Reading an antibody interface on a tetratricopeptide repeat protein

An arginine stands out among the many acidic side chains of a mostly helical site on our target, a tetratricopeptide repeat-containing protein from Cytophagales. The binder is an antibody Fv. Every complex described here is a computed model, and every binding outcome is a prediction drawn from those models.

Target sequence: MKNSLLENLIAFYEEDPDDPFNIYALALEYQKSDLGKAEVYFDTLLERHPDYLATYYNAGAFFAGLEKNEKAEIIYQKGIDLALNMKNTKTHQELLRAYRFFLDELED

Starting Fv: VH: QVQLVQSGAEVKKPGASVKVSCKASGYISTISTTNWVRQAPGQGLEWMGDIRIKSGETQYDKKFQGRVTMTRDTSISTAYMELSRLRSDDTAVYYCARGYKYLDRDFGLSVWGQGTTVTVSS VL: DIQMTQSPSFLSASVGDRVTITCRASQGIDDYLAWYQQKPEKAPKRLIYAADELNSGVPSRFSGSGSGTEFTLTISSLQPEDFATYYCQQDYSTPYTFGQGTKLEIK

In silico complex, binder last:
Amino acid sequence: MKNSLLENLIAFYEEDPDDPFNIYALALEYQKSDLGKAEVYFDTLLERHPDYLATYYNAGAFFAGLEKNEKAEIIYQKGIDLALNMKNTKTHQELLRAYRFFLDELED
Amino acid sequence: QVQLVQSGAEVKKPGASVKVSCKASGYISTISTTNWVRQAPGQGLEWMGDIRIKSGETQYDKKFQGRVTMTRDTSISTAYMELSRLRSDDTAVYYCARGYKYLDRDFGLSVWGQGTTVTVSS
Amino acid sequence: DIQMTQSPSFLSASVGDRVTITCRASQGIDDYLAWYQQKPEKAPKRLIYAADELNSGVPSRFSGSGSGTEFTLTISSLQPEDFATYYCQQDYSTPYTFGQGTKLEIK
């Protein structure tokens, strides 16, 4: 039987469930089909791996899409601060752009 | 949807004060500011100052320092601009506008009130 | 204070024309520039922020470019509703000054 991408990602996660990349990959895949599970994995990343920079762009957009606006704002701000502290100029600019877009969308 | 609604037109004599209100509806971000911009008849836009909605912290153009006071009441989502010792060249439309300030980065003035006409004449 | 100078101050154009308005800052302001449209007896409306970011709901015929000291607003094909006065504003340092405006009139 051919495994789906989701089945493969679950297998990788089960081999190393504390690796933030494995948690992140599941969050991204679940947001396509199971928002409840995606939320759990994004929350796990934010709580247990707050220094995993890749989380913040997609987690911010995910919670904004759920209309959890105060949570999304905090996530964007934390990601922007982390990117700045890491001197990751590219990700810092991308997160600022995402945050500005988030604010602009709320006004419309 | 964010909207800003301002108080009505005012006619004042030189030496008086005016206080314009600006009521916000919709989301108020932790980084939101209310900016005040005026426009004299036939003239361009002039930034007067801003106030950080959550903290109450203000910045004023030096031109208005000592005559302008910006305040807010977060319980009713309303900001205020008071301009004292009015003179005829203070005749203008006064706008409030929503801004955002994060780590000293501003994002421009996204939403504007309808304007309040203040006329100063003897 | 940072002075913002717009060019031209007046522009006459026809529906369908491509229009470019420029804004020059008296010192470097990175991309801390916004563009506004104002129609008679109406409040300004933000079109563009951060020099090139199009505000939600603004038609794609509007675009912005530039950084540092020189910035442009371009309307690729004028529509009847685009006849207005346009302002740039720097938000790099206080006071957040505006350009003097560009009045775009129908030819």

Numbering runs sequentially along each chain, without an antibody numbering scheme. Binder residues are marked heavy or light. Each candidate is built from and compared with the reference, the best design so far.

What happens with heavy L103Y + light Y49V? Computed binding goes up, and this candidate becomes the reference. In CDR-H3, heavy L103 only grazes target I80, D81 and L84, and the tyrosine grazes just D81. In the framework, light V49 lies against target R100 as the tyrosine did. Light E53 now also rests on R100 and heavy F107 reaches target L96, while light S56 loses its hydrogen bond to target D108. Neither edit can be credited alone.

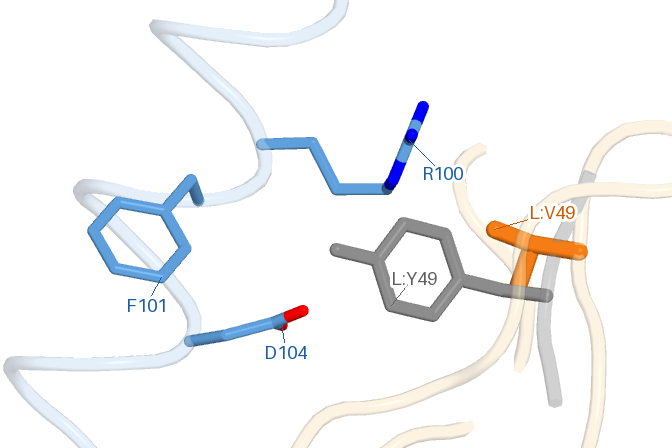
Light Y49V is shown with target R100, F101 and D104, with the old side chain gray, the new one orange and the target residues blue. Each close-up shows one of several predicted models, with close polar atoms joined by dashes; the text follows the consensus of the predictions, so the two can differ.

How does heavy R105L fare? Predicted binding is far stronger, and the edit is carried forward. The CDR-H3 arginine has no lasting contact, whereas leucine settles against target L96. Heavy I31 gains contact with target L103, and heavy Y102 reaches target L96 while giving up hydrogen bonds to Q77 and D81. The gain probably comes from covering a hydrophobic patch, and perhaps from removing a positive charge near target R100.

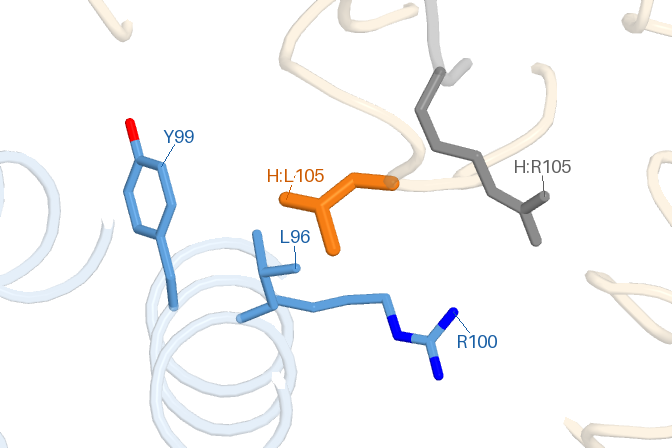
Heavy R105L is shown with target L96, Y99 and R100, with the old binder laid onto the new pose.

What does heavy F107L + S110R do? The predicted effect is negative, so the reference stands. Within CDR-H3, leucine keeps the phenylalanine's contacts with target R100 and L103. Heavy R110 trades the serine's hydrogen bond to target E107 for packing there, salt bridges to D104 and D108, and a hydrogen bond to the D104 backbone. These attractive contacts do not explain the decline, though losing the broad aromatic ring may matter.

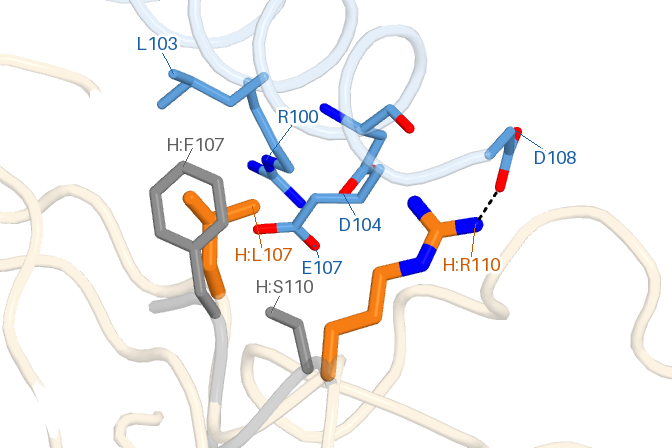
Heavy F107L + S110R is shown with target R100, L103, D104, E107 and D108.

Where does heavy Y102G + D104E lead? This candidate is a better predicted binder and becomes the reference. Heavy Y102 lies against target Q77, I80, L96 and Y99, and heavy D104 skims target L96, but neither replacement holds a contact. Instead, heavy Y103 leaves target D81 and L84 and now rests on Q77, I80 and Y99. Glycine may give the loop the room and flexibility to seat this neighboring ring, although the edits are not tested separately.

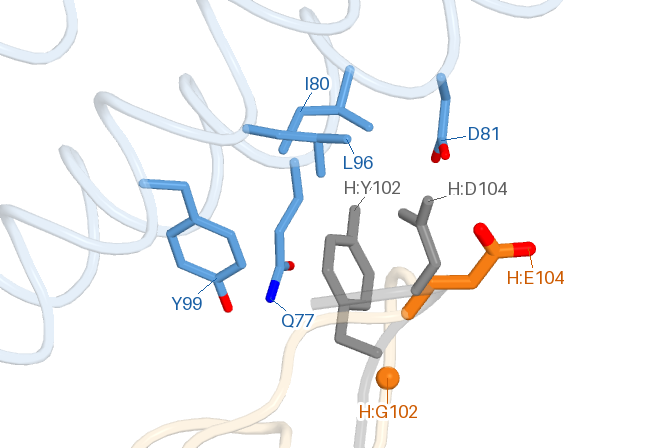
Heavy Y102G + D104E is shown with target Q77, I80, D81, L96 and Y99.

What comes of heavy Y103I + F107M? Computed binding goes down sharply, and neither edit is kept. Isoleucine still meets target Q77 and I80 but misses Y99, while methionine retains the phenylalanine's contacts with target R100 and L103. Heavy I31 also leaves target L103, and heavy L105 leaves target L96. Hydrophobic character alone seems an inadequate substitute for this pair of flat rings.

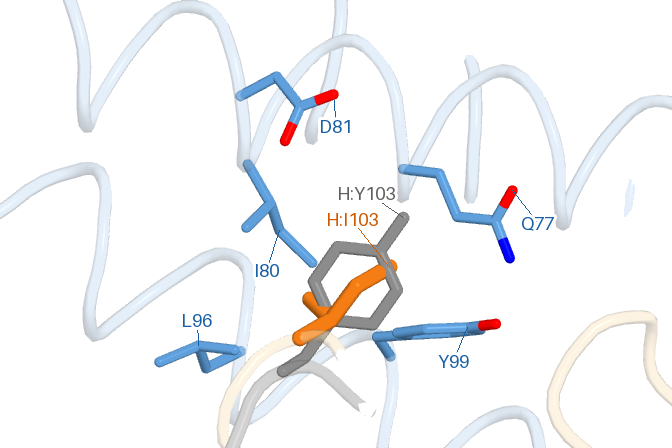
Heavy Y103I is shown with target Q77, I80, D81, L96 and Y99.

How about heavy T30K + Y100W? The pair is predicted to be very harmful and is set aside. In CDR-H1, lysine gains a salt bridge to target E70 and contact with I74, but loses the threonine's side-chain hydrogen bonds to target E73 and Q77. In CDR-H3, tryptophan covers target L103 and E107 without the tyrosine's hydrogen bond to E107. Well-placed hydroxyl groups may be worth more here than added charge or bulk.

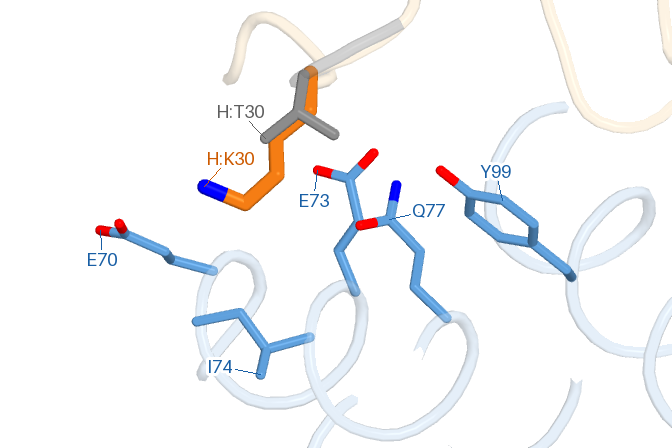
Heavy T30K is shown with target E70, E73, I74, Q77 and Y99.

What is the effect of heavy I31A + F107L? Predicted binding is weaker, leaving the reference unchanged. Heavy I31 in CDR-H1 sits against target Y99 and L103, whereas alanine only brushes E73 and Y99. Heavy L107 again keeps the contacts with target R100 and L103. Both edits shrink hydrophobic side chains, so the likely cost is less buried surface.

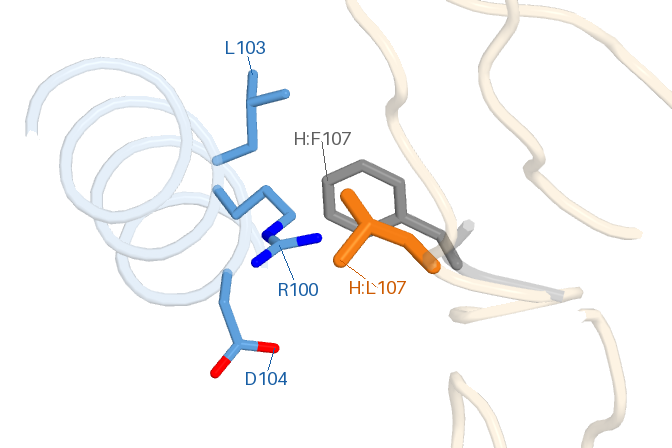
Heavy F107L is shown with target R100, L103 and D104.

What follows from heavy S29N + Y103N? The candidate is a much poorer predicted binder and is dropped. In the reference, heavy S29 in CDR-H1 hydrogen bonds to target E73, and heavy Y103 covers target Q77, I80 and Y99. The edited Fv cannot be placed reliably on the target, so there are no new contacts to explain the result.

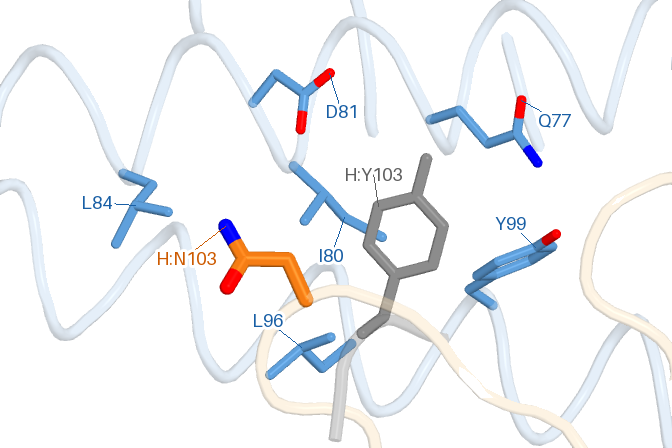
Heavy Y103N is shown with target Q77, I80, D81, L84, L96 and Y99.

What does heavy F107R do by itself? Computed binding goes down, so phenylalanine stays. Its ring lies against target R100 and L103, while arginine loses that packing and brings a positive charge close to R100. An arginine on the target offers a hydrocarbon stalk and a flat charged head, both good partners for an aromatic ring. Lost packing and repulsion probably both contribute.

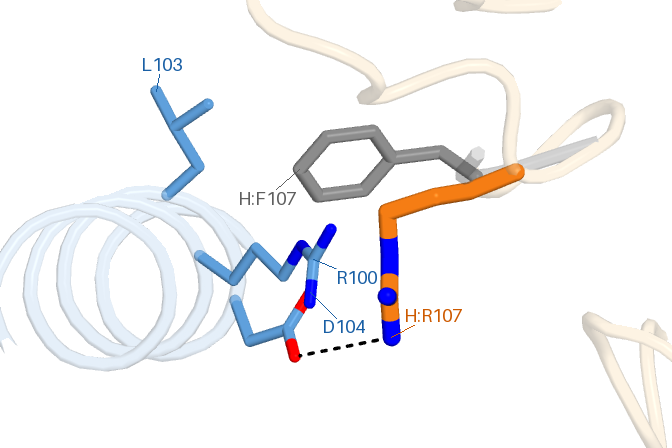
Heavy F107R is shown with target R100, L103 and D104.

How does heavy L105E compare? Its predicted effect is negative, and leucine is retained. Leucine touches target L96 and Y99 in the reference. Glutamate keeps L96, loses Y99 and forms a salt bridge with target R100, while the backbone hydrogen bond from heavy D106 to R100 disappears. The charge pair apparently does not repay the cost of placing a carboxylate against a hydrophobic patch.

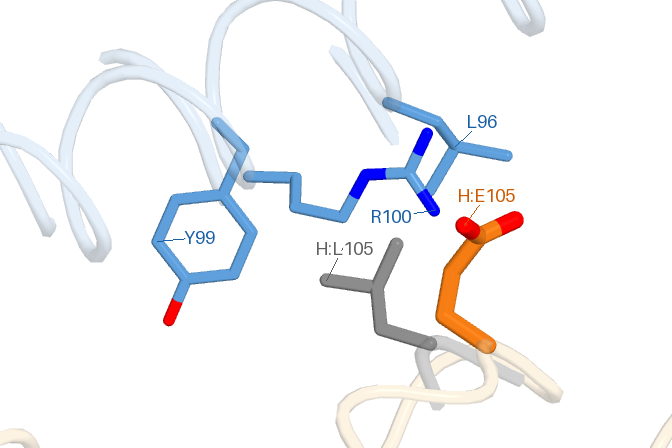
Heavy L105E is shown with target L96, Y99 and R100.

What happens with heavy Y27T + light E53S? This is a poorer predicted binder, so the reference holds. Heavy Y27 in CDR-H1 spans target N69, E70, E73 and L106 and hydrogen bonds to E73, but threonine reaches only L106. In CDR-L2, serine loses the salt bridge between light E53 and target R100. Either shortened side chain could account for the decline.

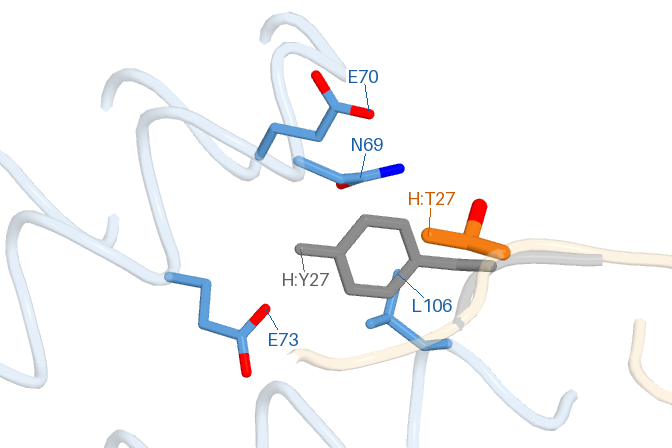
Heavy Y27T is shown with target N69, E70, E73 and L106.

How does heavy Y100H + Y103H turn out? Predicted binding is far weaker, and both tyrosines stay. Heavy H100 still touches target L103 and hydrogen bonds to E107, but no longer lies against that glutamate. Heavy H103 keeps target Q77 and adds a hydrogen bond to D81, while losing I80 and Y99. The smaller, more polar rings seem to cover too little of the helices.

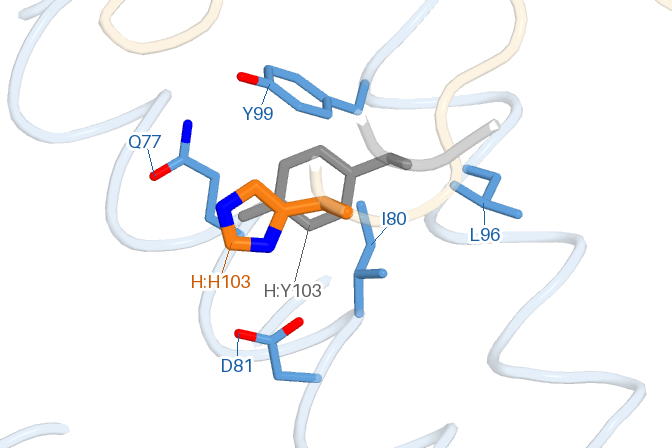
Heavy Y103H is shown with target Q77, I80, D81, L96 and Y99.

What about heavy D106A + light V49Y? The combination is predicted to be harmful and is not kept. The restored light tyrosine presses against target R100, which valine only skims in the reference. In CDR-H3, however, alanine lacks the backbone hydrogen bond that heavy D106 makes to target R100, and heavy L105 loses target L96. Alanine has the same backbone groups, so a change in loop position is plausible, and either edit might cause it.

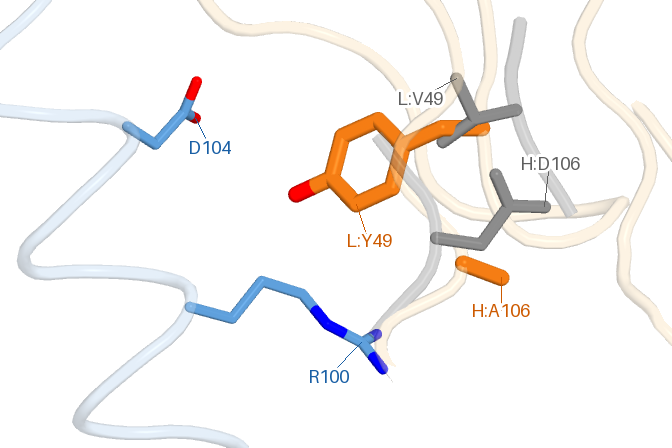
Heavy D106A + light V49Y is shown with target R100 and D104.

Where does heavy Y103L + L105F take the design? Computed binding goes down steeply, and the reference remains. Heavy L103 holds target Y99 but gives up the tyrosine's contacts with Q77 and I80. Heavy F105 keeps target L96 and Y99 and adds R100, while heavy D106 loses its backbone hydrogen bond to that arginine. Uncovering target Q77 and I80 is a plausible cost.

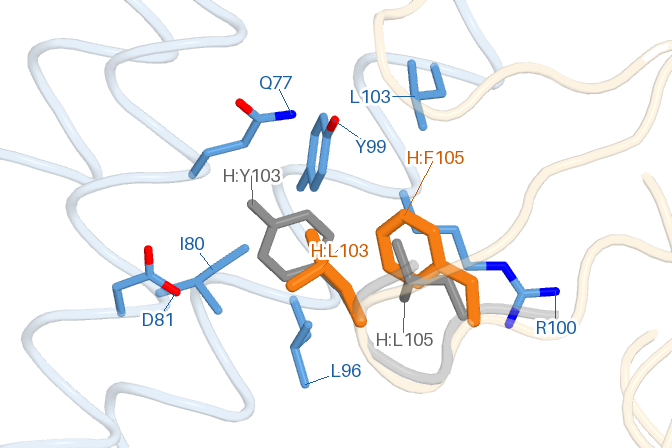
Heavy Y103L + L105F is shown with target Q77, I80, D81, L96, Y99, R100 and L103.

What does heavy L105F do alone? It is predicted to be harmless, with binding about the same, so the reference keeps leucine. The ring retains target L96 and Y99 and extends to R100 and L103 without a clear benefit. This suggests that the preceding candidate suffers mainly from heavy Y103L, alone or in combination with the larger neighbor.

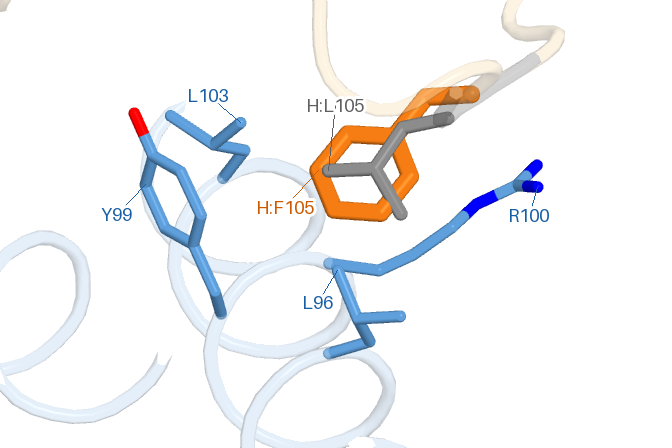
Heavy L105F is shown with target L96, Y99, R100 and L103.

How does heavy Y100N + F107K fare? Predicted binding is weaker, and the edits are discarded. Asparagine has no stable contact where tyrosine engages target L103 and E107. Lysine loses the phenylalanine's packing on target R100 and L103 and puts a like charge near R100. That echoes heavy F107R, although here the cost cannot be divided between the edits.

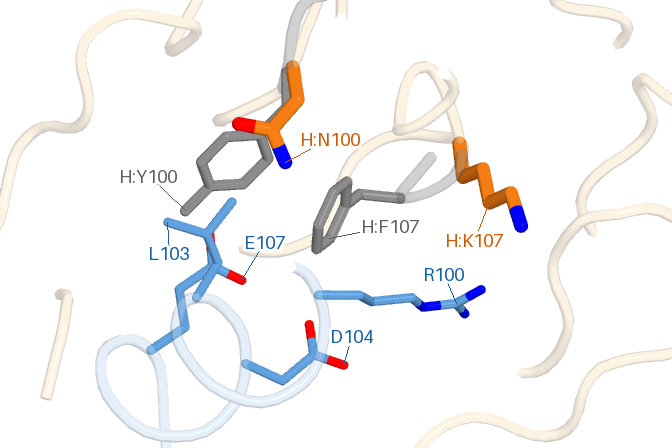
Heavy Y100N + F107K is shown with target R100, L103, D104 and E107.

The best design overall carries heavy Y102G + L103Y + D104E + R105L and light Y49V. It is a far better predicted binder than the start, and its interface is modeled with confidence.

Final Fv: VH: QVQLVQSGAEVKKPGASVKVSCKASGYISTISTTNWVRQAPGQGLEWMGDIRIKSGETQYDKKFQGRVTMTRDTSISTAYMELSRLRSDDTAVYYCARGYKGYELDFGLSVWGQGTTVTVSS VL: DIQMTQSPSFLSASVGDRVTITCRASQGIDDYLAWYQQKPEKAPKRLIVAADELNSGVPSRFSGSGSGTEFTLTISSLQPEDFATYYCQQDYSTPYTFGQGTKLEIK

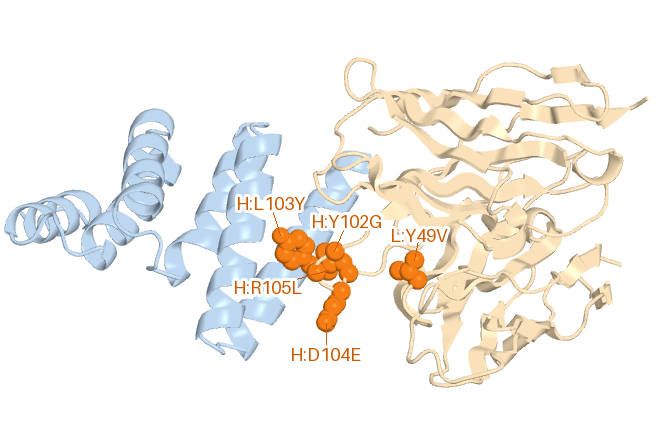
The whole final complex is shown with the target pale blue, the binder pale orange and the side chains that differ from the start as orange spheres.

The predictions favor a binder whose CDR-H3 covers the target's exposed hydrophobic surface. They prefer tyrosine at heavy 103 over target Q77, I80 and Y99, leucine or phenylalanine at heavy 105 over target L96 and Y99, and phenylalanine at heavy 107 against target R100 and L103. Heavy I31 extends this cover from CDR-H1, and glycine at heavy 102 may make room for it.

Around that core, the favored design meets target E73 with the hydroxyl-bearing heavy Y27, S29 and T30, and target E107 with heavy Y100 and S110. Light E53 and the backbone of heavy D106 engage target R100. Support for these polar positions comes from paired edits, so their individual importance is less certain. The predictions argue against positive charge at heavy 107, either charge at heavy 105, and smaller replacements for the rings at heavy 27, 100, 103 and 107. They also caution against trading fitted packing or hydrogen bonds for a new salt bridge.